# Nanobody mutations at the interface with a bacterial DUF86 domain-containing protein

The target is a bacterial DUF86 domain-containing protein.

Target sequence: MREVLFQKVQRLMEEIKYLEDNKDRFLEQIEDSLDVKKIVERSVFLCAEMALDISDLLIVEKGFPKPATYRDAIYKLGDFNIVPKDFAYDFVHIAGLGNFLAHEYLKNTVPTLKEFMGKGLVDLKEFINHVGK

Starting nanobody, numbered sequentially rather than by an antibody scheme: EVQLVESGGGLVQPGGSLTLSCAASGFDFTELMQAWYRQAPGKKRELVAGILNKGLTVYMDSVKGRFTISRDNAKNSVYLQMNSLRAEDTAVYYCARFVIPSDTGLITLHWGQGTLVTVSS

Folding the sequences together gives this model.
């Protein structure tokens, strides 16, 4: 359990670093490059999924039942004081991001990806800072 | 400019002990993760032990009970105490640290240069 949690946190940090290292290039090209759009979509999807998996693992590690939904998992992080409640309520939007990217293929995802490259990455770094305490 | 310095490797007999250390040059940062990895010849680098954000420790199964990871905040150093060493522990050991420097706010990964541990009769 702890080893898998540690590896997922490491992998999430690596993905955030990848996006940060390439942020200017990706933001410049995402409107005009299908390749860049696909890269960023995949990376953002992985970030969201790993954050949700880490949340599930933390709740189970603390001795609670596995959450019923991703949204429930994020709320429980706050309820169990694993993260501040205010942060959890702001962060809960991550629970729908993966589903949006996976299923909303008729919609333009670029505005969502750009927003993630800004505030989304900041939120993930704050999440990681709370998780290992 | 910022560097990690590993030390404490060497040749030791089976059943012996070594302490690895990983010292960082001083810089202002938030520590997210500290870990020791190892790589034996012809094998993938693997996690040995880690500390998440100065708290949660993890160990690979084969080293539990024999190895202990710790940190000294005053010296900005991370240690790996290795007891009851076995031939299969022979590897180059690497210190890794994920940090957020206060000046950039960006996740930064630092690797040490590696220190060789040889366990042999």
């Amino acid at each position: 359990m702890r080893e898998v949690l540690f590896q997922k946190v490491q992998r999430l940090m690596e993905e955030i670093k990848y996006l940060e290292d390439n942020k200017d290039r990706f933001l410049e090209q995402i409107e005009d490059s299908l390749d860049v759009k696909k890269i960023v979509e995949r990376s953002v999807f992985l970030c969201a999924e790993m954050a949700l998996d880490i949340s599930d693992l933390l709740i189970v590690e603390k001795g609670f039942p596995k959450p019923a939904t991703y949204r429930d998992a994020i709320y429980k992080l706050g309820d169990f004081n694993i993260v501040p409640k205010d942060f959890a309520y702001d962060f809960v939007h991550i629970a729908g991001l993966g589903n949006f990217l996976a299923h909303e293929y008729l919609k333009n995802t670029v505005p969502t990806l750009k927003e993630f490259m800004g505030k989304g990455l900041v939120d993930l770094k704050e999440f990681i800072n709370h998780v290992g305490k | 400019e910022v560097q990690l310095v590993e030390s404490g490797g060497g040749l030791v007999q089976p059943g012996g002990s070594l302490t690895l250390s990983c010292a960082a040059s001083g810089f202002d940062f938030t520590e997210l993760m500290q870990a020791w990895y190892r790589q034996a010849p012809g094998k993938k680098r693997e996690l040995v032990a880690g500390i998440l954000n100065k708290g949660l420790t993890v160990y690979m199964d084969s080293v539990k009970g024999r190895f202990t990871i710790s940190r000294d905040n005053a010296k900005n150093s991370v240690y790996l105490q290795m007891n009851s060493l076995r031939a299969e522990d022979t590897a180059v050991y690497y210190c890794a640290r994920f940090v957020i420097p206060s000046d950039t706010g960006l996740i930064t990964l630092h690797w040490g240069q590696g220190t060789l541990v040889t366990v042999s009769s």

All structures and binding effects described here are computed predictions, not measurements.

## The CDR loops and the target helices

The first design, L52H+I100M+L109Q, appears to impair predicted binding, so the starting nanobody remains the working design. In CDR2, L52 rests against target F6 and V9, whereas histidine leaves both for target G132. In CDR3, M100 still meets target K125, and Q109 gains a hydrogen bond to target E14 and closer contact with K17. Lost nonpolar packing, including that of binder L32 against target I128, may outweigh these gains.

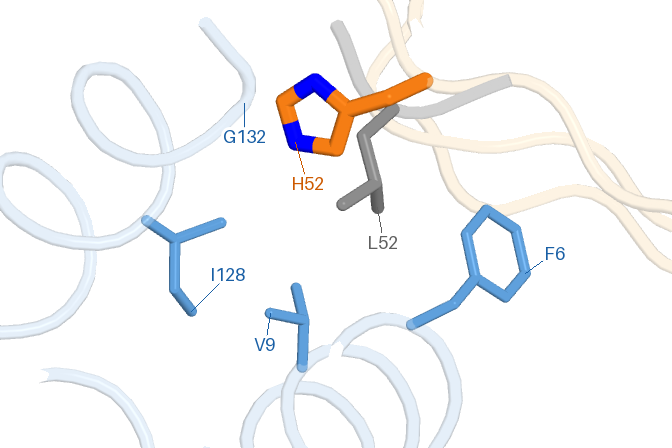
L52H, with the old side chain in gray, the new one in orange, and target F6, V9, I128 and G132 in blue. Each close-up shows one of several predicted models, with close polar atoms joined by dashes; a bond that most other predictions lack is treated as absent in the text.

The predicted interface for L52G+I107V is likely far worse than that of the working design. Glycine removes the side chain that covers target F6 and V9, while valine shortens a CDR3 residue lying against target M13, I16 and K125. Both reduce hydrophobic surface, a plausible cause, but the variant cannot be placed reliably on the target and its contacts are unknown.

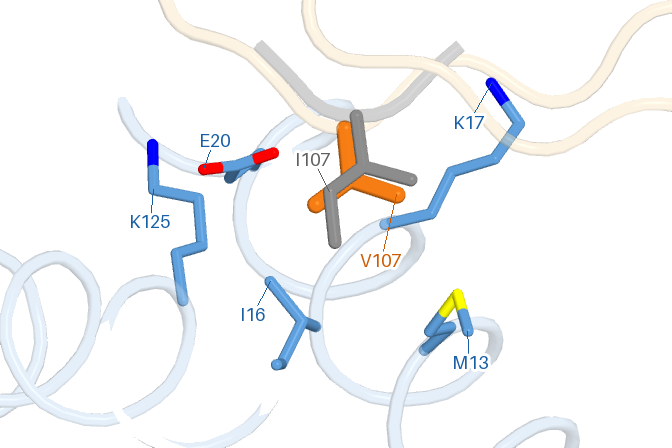
I107V beside target M13, I16, K17, E20 and K125.

The predicted consequence of L32F+N53H is greatly weakened binding. In the working design, L32 of CDR1 fits among target M13, I128 and N129, and N53 of CDR2 hydrogen-bonds to both the backbone and side chain of that N129. No dependable binding mode emerges for the variant. Two new rings may crowd this shared site or disturb its hydrogen bonds.

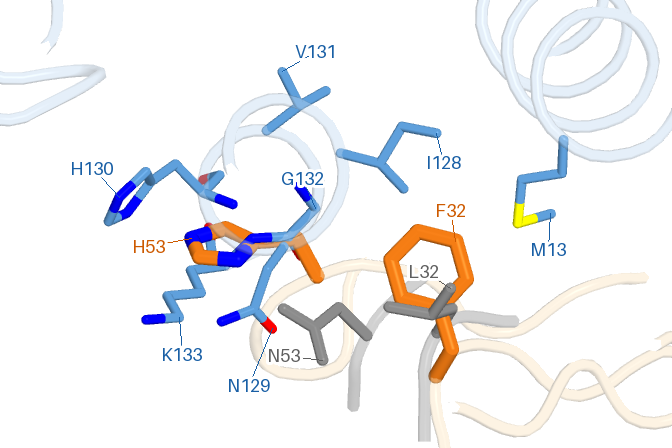
L32F+N53H laid onto the working design's pose, near target M13, I128 and N129 through K133.

M33L+I100V appears to have essentially no effect on predicted binding and is not carried forward. At CDR1 position 33, leucine keeps methionine's contacts with target F6, Q10 and M13 but misses V9. Binder V100 loses steady contact with target K125, while binder G55 gains a backbone hydrogen bond to target G132. The lost contacts seem either minor or offset by this bond.

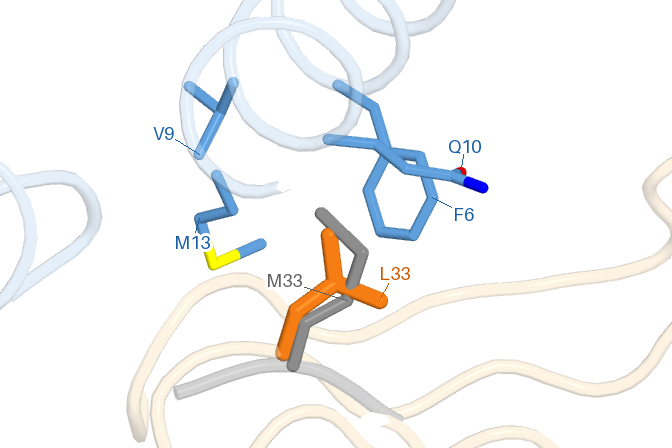
M33L among target F6, V9, Q10 and M13.

For G50V+N53S, the modelled interface is likely much poorer than that of the working design, and the orientation of the binder is uncertain. In CDR2, G50 only grazes target F6, but may have little room for a branched side chain. Serine is shorter than asparagine and may fail to reproduce the hydrogen bonds from binder N53 to target N129. Either mutation could be responsible.

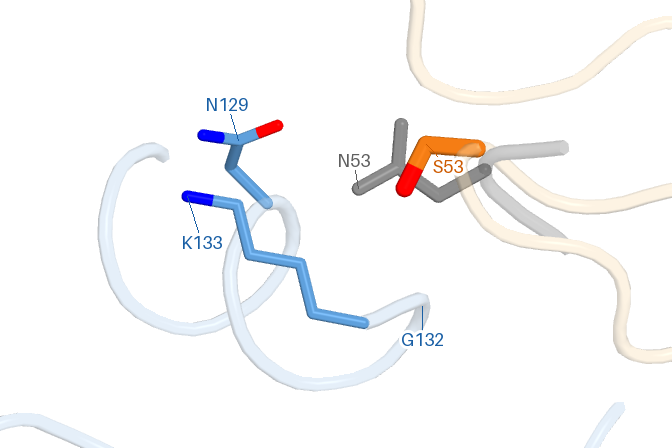
N53S near target N129, G132 and K133.

The expected consequence of I51L+F98L is much weaker binding, again without a trustworthy pose. I51 in CDR2 makes only marginal contact with target F6, whereas F98 in CDR3 spreads across target Q10, M13 and E14. Loss of that broad aromatic surface is the more direct explanation, although an effect of L51 on the shape of CDR2 cannot be excluded.

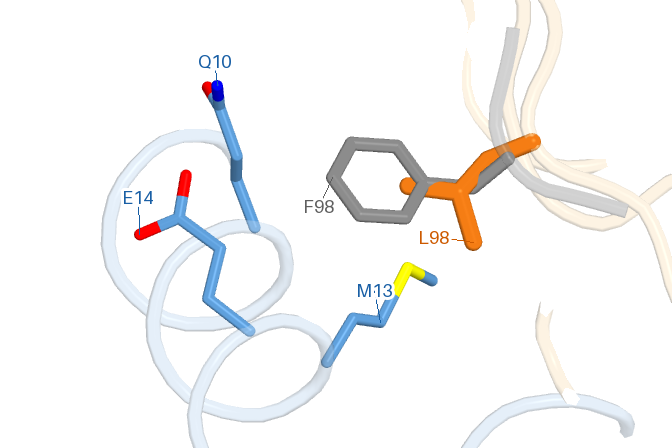
F98L against target Q10, M13 and E14.

M33G+I100T+I107L appears to impair predicted binding severely. Glycine deletes the side chain that spans target F6, V9, Q10 and M13. Threonine brings a polar group to the position facing target K125, and leucine alters the branching at the position facing target M13 and I16. A cavity at binder position 33 is a reasonable suspect, but no reliable complex is available to examine.

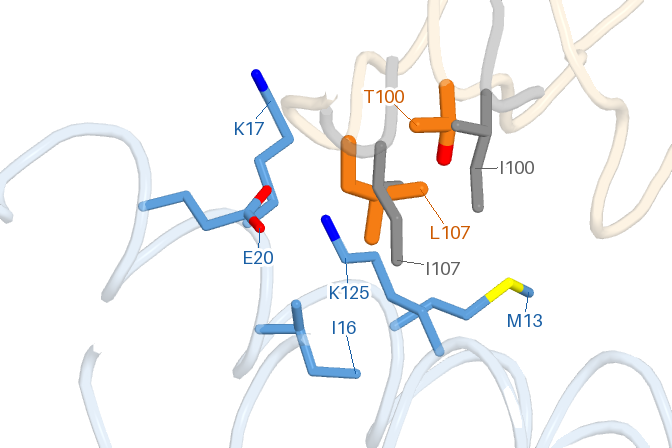
I107L and I100T with target M13, I16, K17, E20 and K125.

## The surface around target F6

The computed interface for L52Y+L56Y is likely far worse than that of the working design. Of these two CDR2 leucines, L52 contacts target F6 and V9, and L56 lies along target R2. Two bulky tyrosines may be difficult to accommodate against the start of the target helix, although their placement is too uncertain to demonstrate a clash.

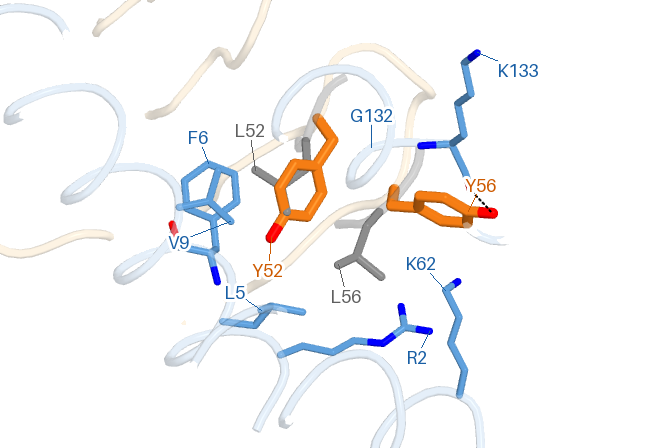
L52Y+L56Y with nearby target residues, including R2, F6, V9 and G132.

The predicted consequence of A35S+L52Y+Y59W is weakened binding, so the working design is still the starting sequence. Binder Y52 retains target F6, hydrogen-bonds to its backbone and reaches G132, but gives up V9. Like the residues they replace, binder S35 touches target F6 and binder W59 only brushes target E3. Elsewhere, the framework gains packing against target Q7 and Q10, while binder L32 and I100 part from target I128 and K125, respectively. The larger residue at position 52 may shift the fit unfavorably.

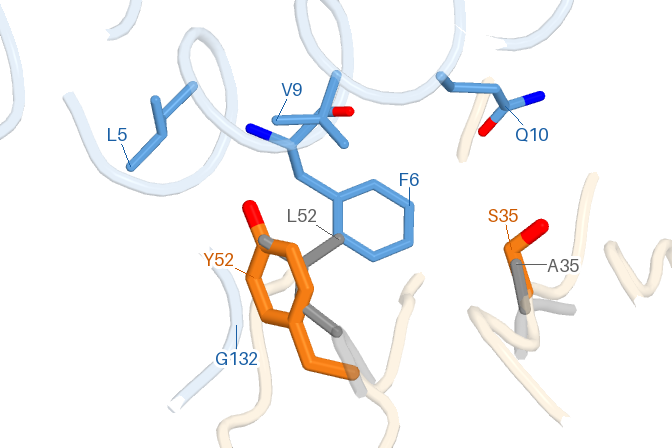
L52Y and A35S around target L5, F6, V9, Q10 and G132.

## CDR3 and the surface around target M13

F98W+I100V+I107L appears to improve predicted binding greatly and becomes the working design. Tryptophan keeps the contacts with target M13 and E14 and exchanges Q10 for K17. Binder L107 retains target M13, I16 and the backbone hydrogen bond to E20, while both it and V100 draw away from target K125.

The larger ring may better cover the methionine and the aliphatic stems of its charged neighbors, but its contribution is not isolated. Because I107L is accommodated here, the loss with M33G+I100T+I107L more probably arises from the other two mutations.

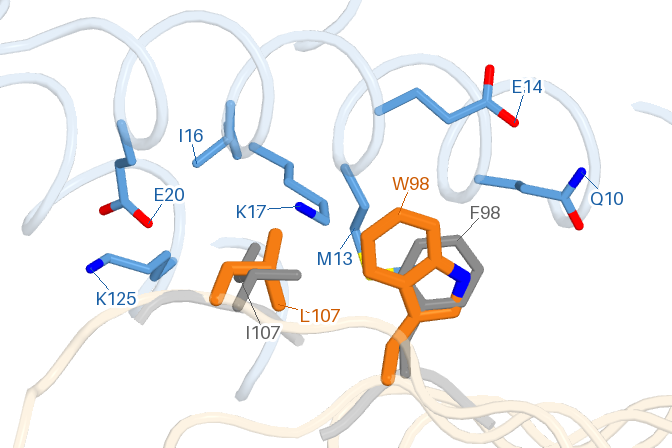
F98W and I107L alongside target Q10, M13, E14, I16, K17, E20 and K125.

The predicted interface for I51Q+W98L is likely far worse than that of the new working design. Leucine keeps only target M13, losing E14 and K17, while binder position 51 remains at the fringe of target F6. CDR1 also loosens, with L32 losing target M13 and M33 losing target V9 and Q10. Both designs containing L98 thus fare poorly, suggesting a need for an aromatic ring, although both also alter position 51.

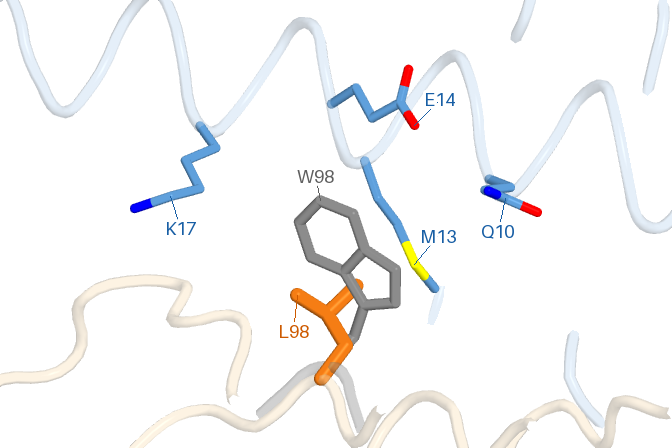
W98L facing target Q10, M13, E14 and K17.

The computed consequence of T30I+T57I+W98F is weakened binding, and the mutations are set aside. Binder positions 30 and 57 scarcely reach target N129 and R2, respectively, before or after mutation. Phenylalanine regains target Q10 and keeps M13 but loses E14 and K17. This is the clearest change in contacts, supporting the inference that tryptophan suits this stretch of helix better.

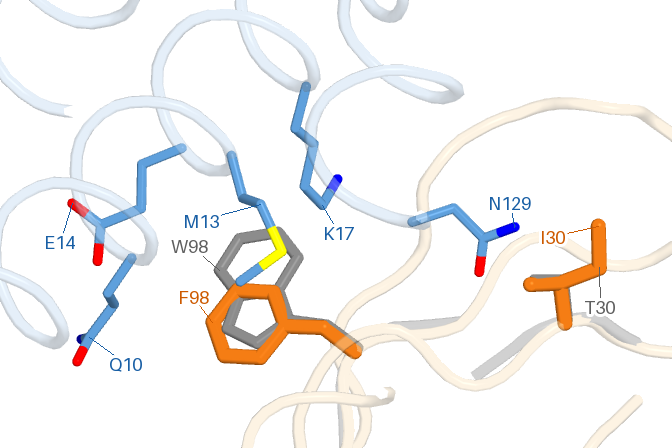
W98F and T30I with target Q10, M13, E14, K17 and N129.

## The helical face and the target's C-terminal tail

A35V+L106T appears to improve predicted binding, and both mutations join the working design. In CDR1, A35 has only a glancing contact with target F6 at this stage, and the larger valine packs against the ring. In CDR3, threonine preserves leucine's contact with target E20 and may suit that charged setting better. CDR2 also shifts toward the target's tail: binder L52 exchanges target V9 for V131, binder K54 gains target H130 and V131, and binder L56 loses its packing against target R2. Neither mutation can be credited alone.

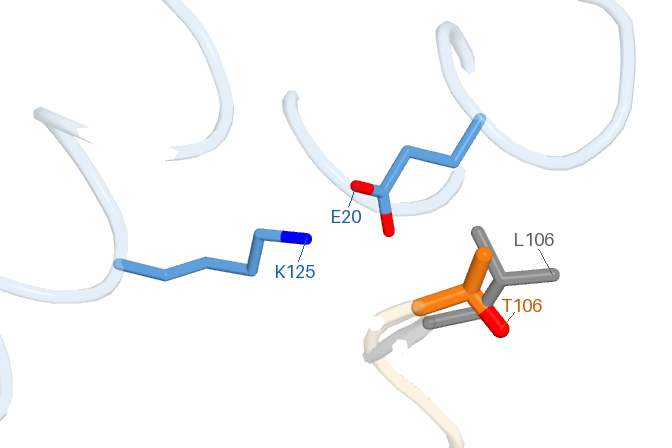
L106T next to target E20 and K125.

The modelled interface for T30I+K54G is likely about equal to that of the working design, which is retained. Binder K54 in CDR2 runs along target N129 through K133, whereas glycine only skims the last three of these residues. Binder position 30 stays peripheral. Binder L56 recovers target R2, but the packing of V35 against target F6 and the salt bridge from binder K64 to target E3 disappear. The contacts do not readily explain why these losses cost so little.

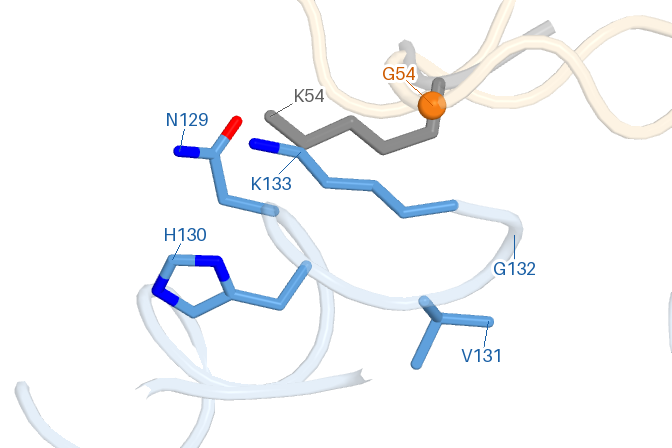
K54G along target N129, H130, V131, G132 and K133.

The predicted consequence of M33E+K54G+T106L is greatly weakened binding, and the working design stands. The variant has no well-defined pose, but K54G is tolerated in the preceding design, and T106L restores a leucine that meets target E20 in earlier working designs. Suspicion therefore falls mainly on M33E, which would put a charge where methionine lies against target F6, V9, Q10 and M13. Burying a carboxylate in such a largely nonpolar site is generally costly.

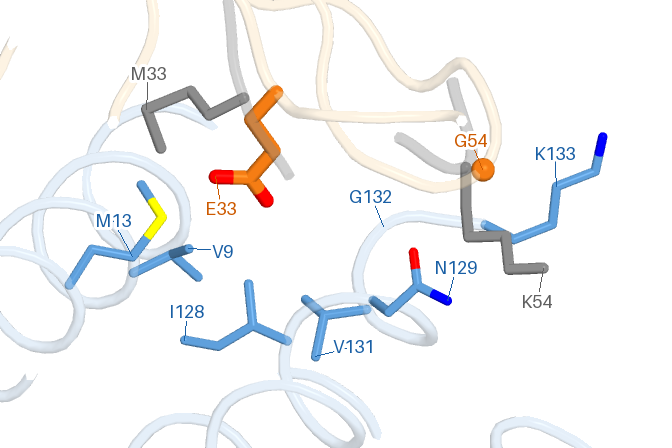
M33E and K54G laid onto the working design's pose, with target residues including V9, M13, I128, N129 and V131.

## What the target asks of a binder

The best design overall carries A35V+F98W+I100V+L106T+I107L. It has a confidently modelled interface and is predicted to bind far better than the starting nanobody.

Its sequence is: EVQLVESGGGLVQPGGSLTLSCAASGFDFTELMQVWYRQAPGKKRELVAGILNKGLTVYMDSVKGRFTISRDNAKNSVYLQMNSLRAEDTAVYYCARWVVPSDTGTLTLHWGQGTLVTVSS

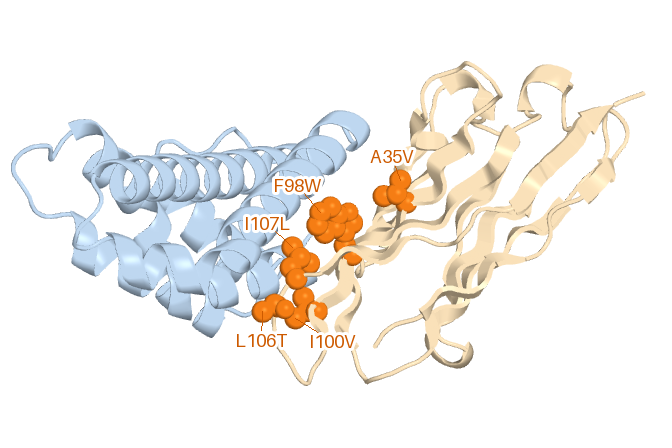
The whole final complex, with the target in pale blue, the binder in pale orange and the side chains that differ from the start as orange spheres.

The predictions favor continuous hydrophobic coverage of the target helix bearing F6, V9, M13 and I16. Binder M33, V35, L47, L52 and V58 surround target F6, while binder L32, M33, W98 and L107 converge on target M13. Position 98 does best with a large aromatic ring, and position 33 with a substantial nonpolar side chain, either methionine or leucine. Aliphatic residues suit positions 32, 35, 52 and 107, although these preferences are all inferred from combined mutations.

Around this core, the favored design keeps hydrogen bonds from binder Y37, N53 and T57 to target Q10, N129 and R2, respectively, and from the CDR3 backbone to target E20 and K125. Binder positions 30 and 54 seem more permissive, and position 100 accepts valine. The predictions argue against glycine or glutamate at 33, leucine at 98, glycine or a ring at 52, and combinations that replace N53. Overall, they favor side chains that fill the nonpolar face closely while preserving the hydrogen bonds at its rim.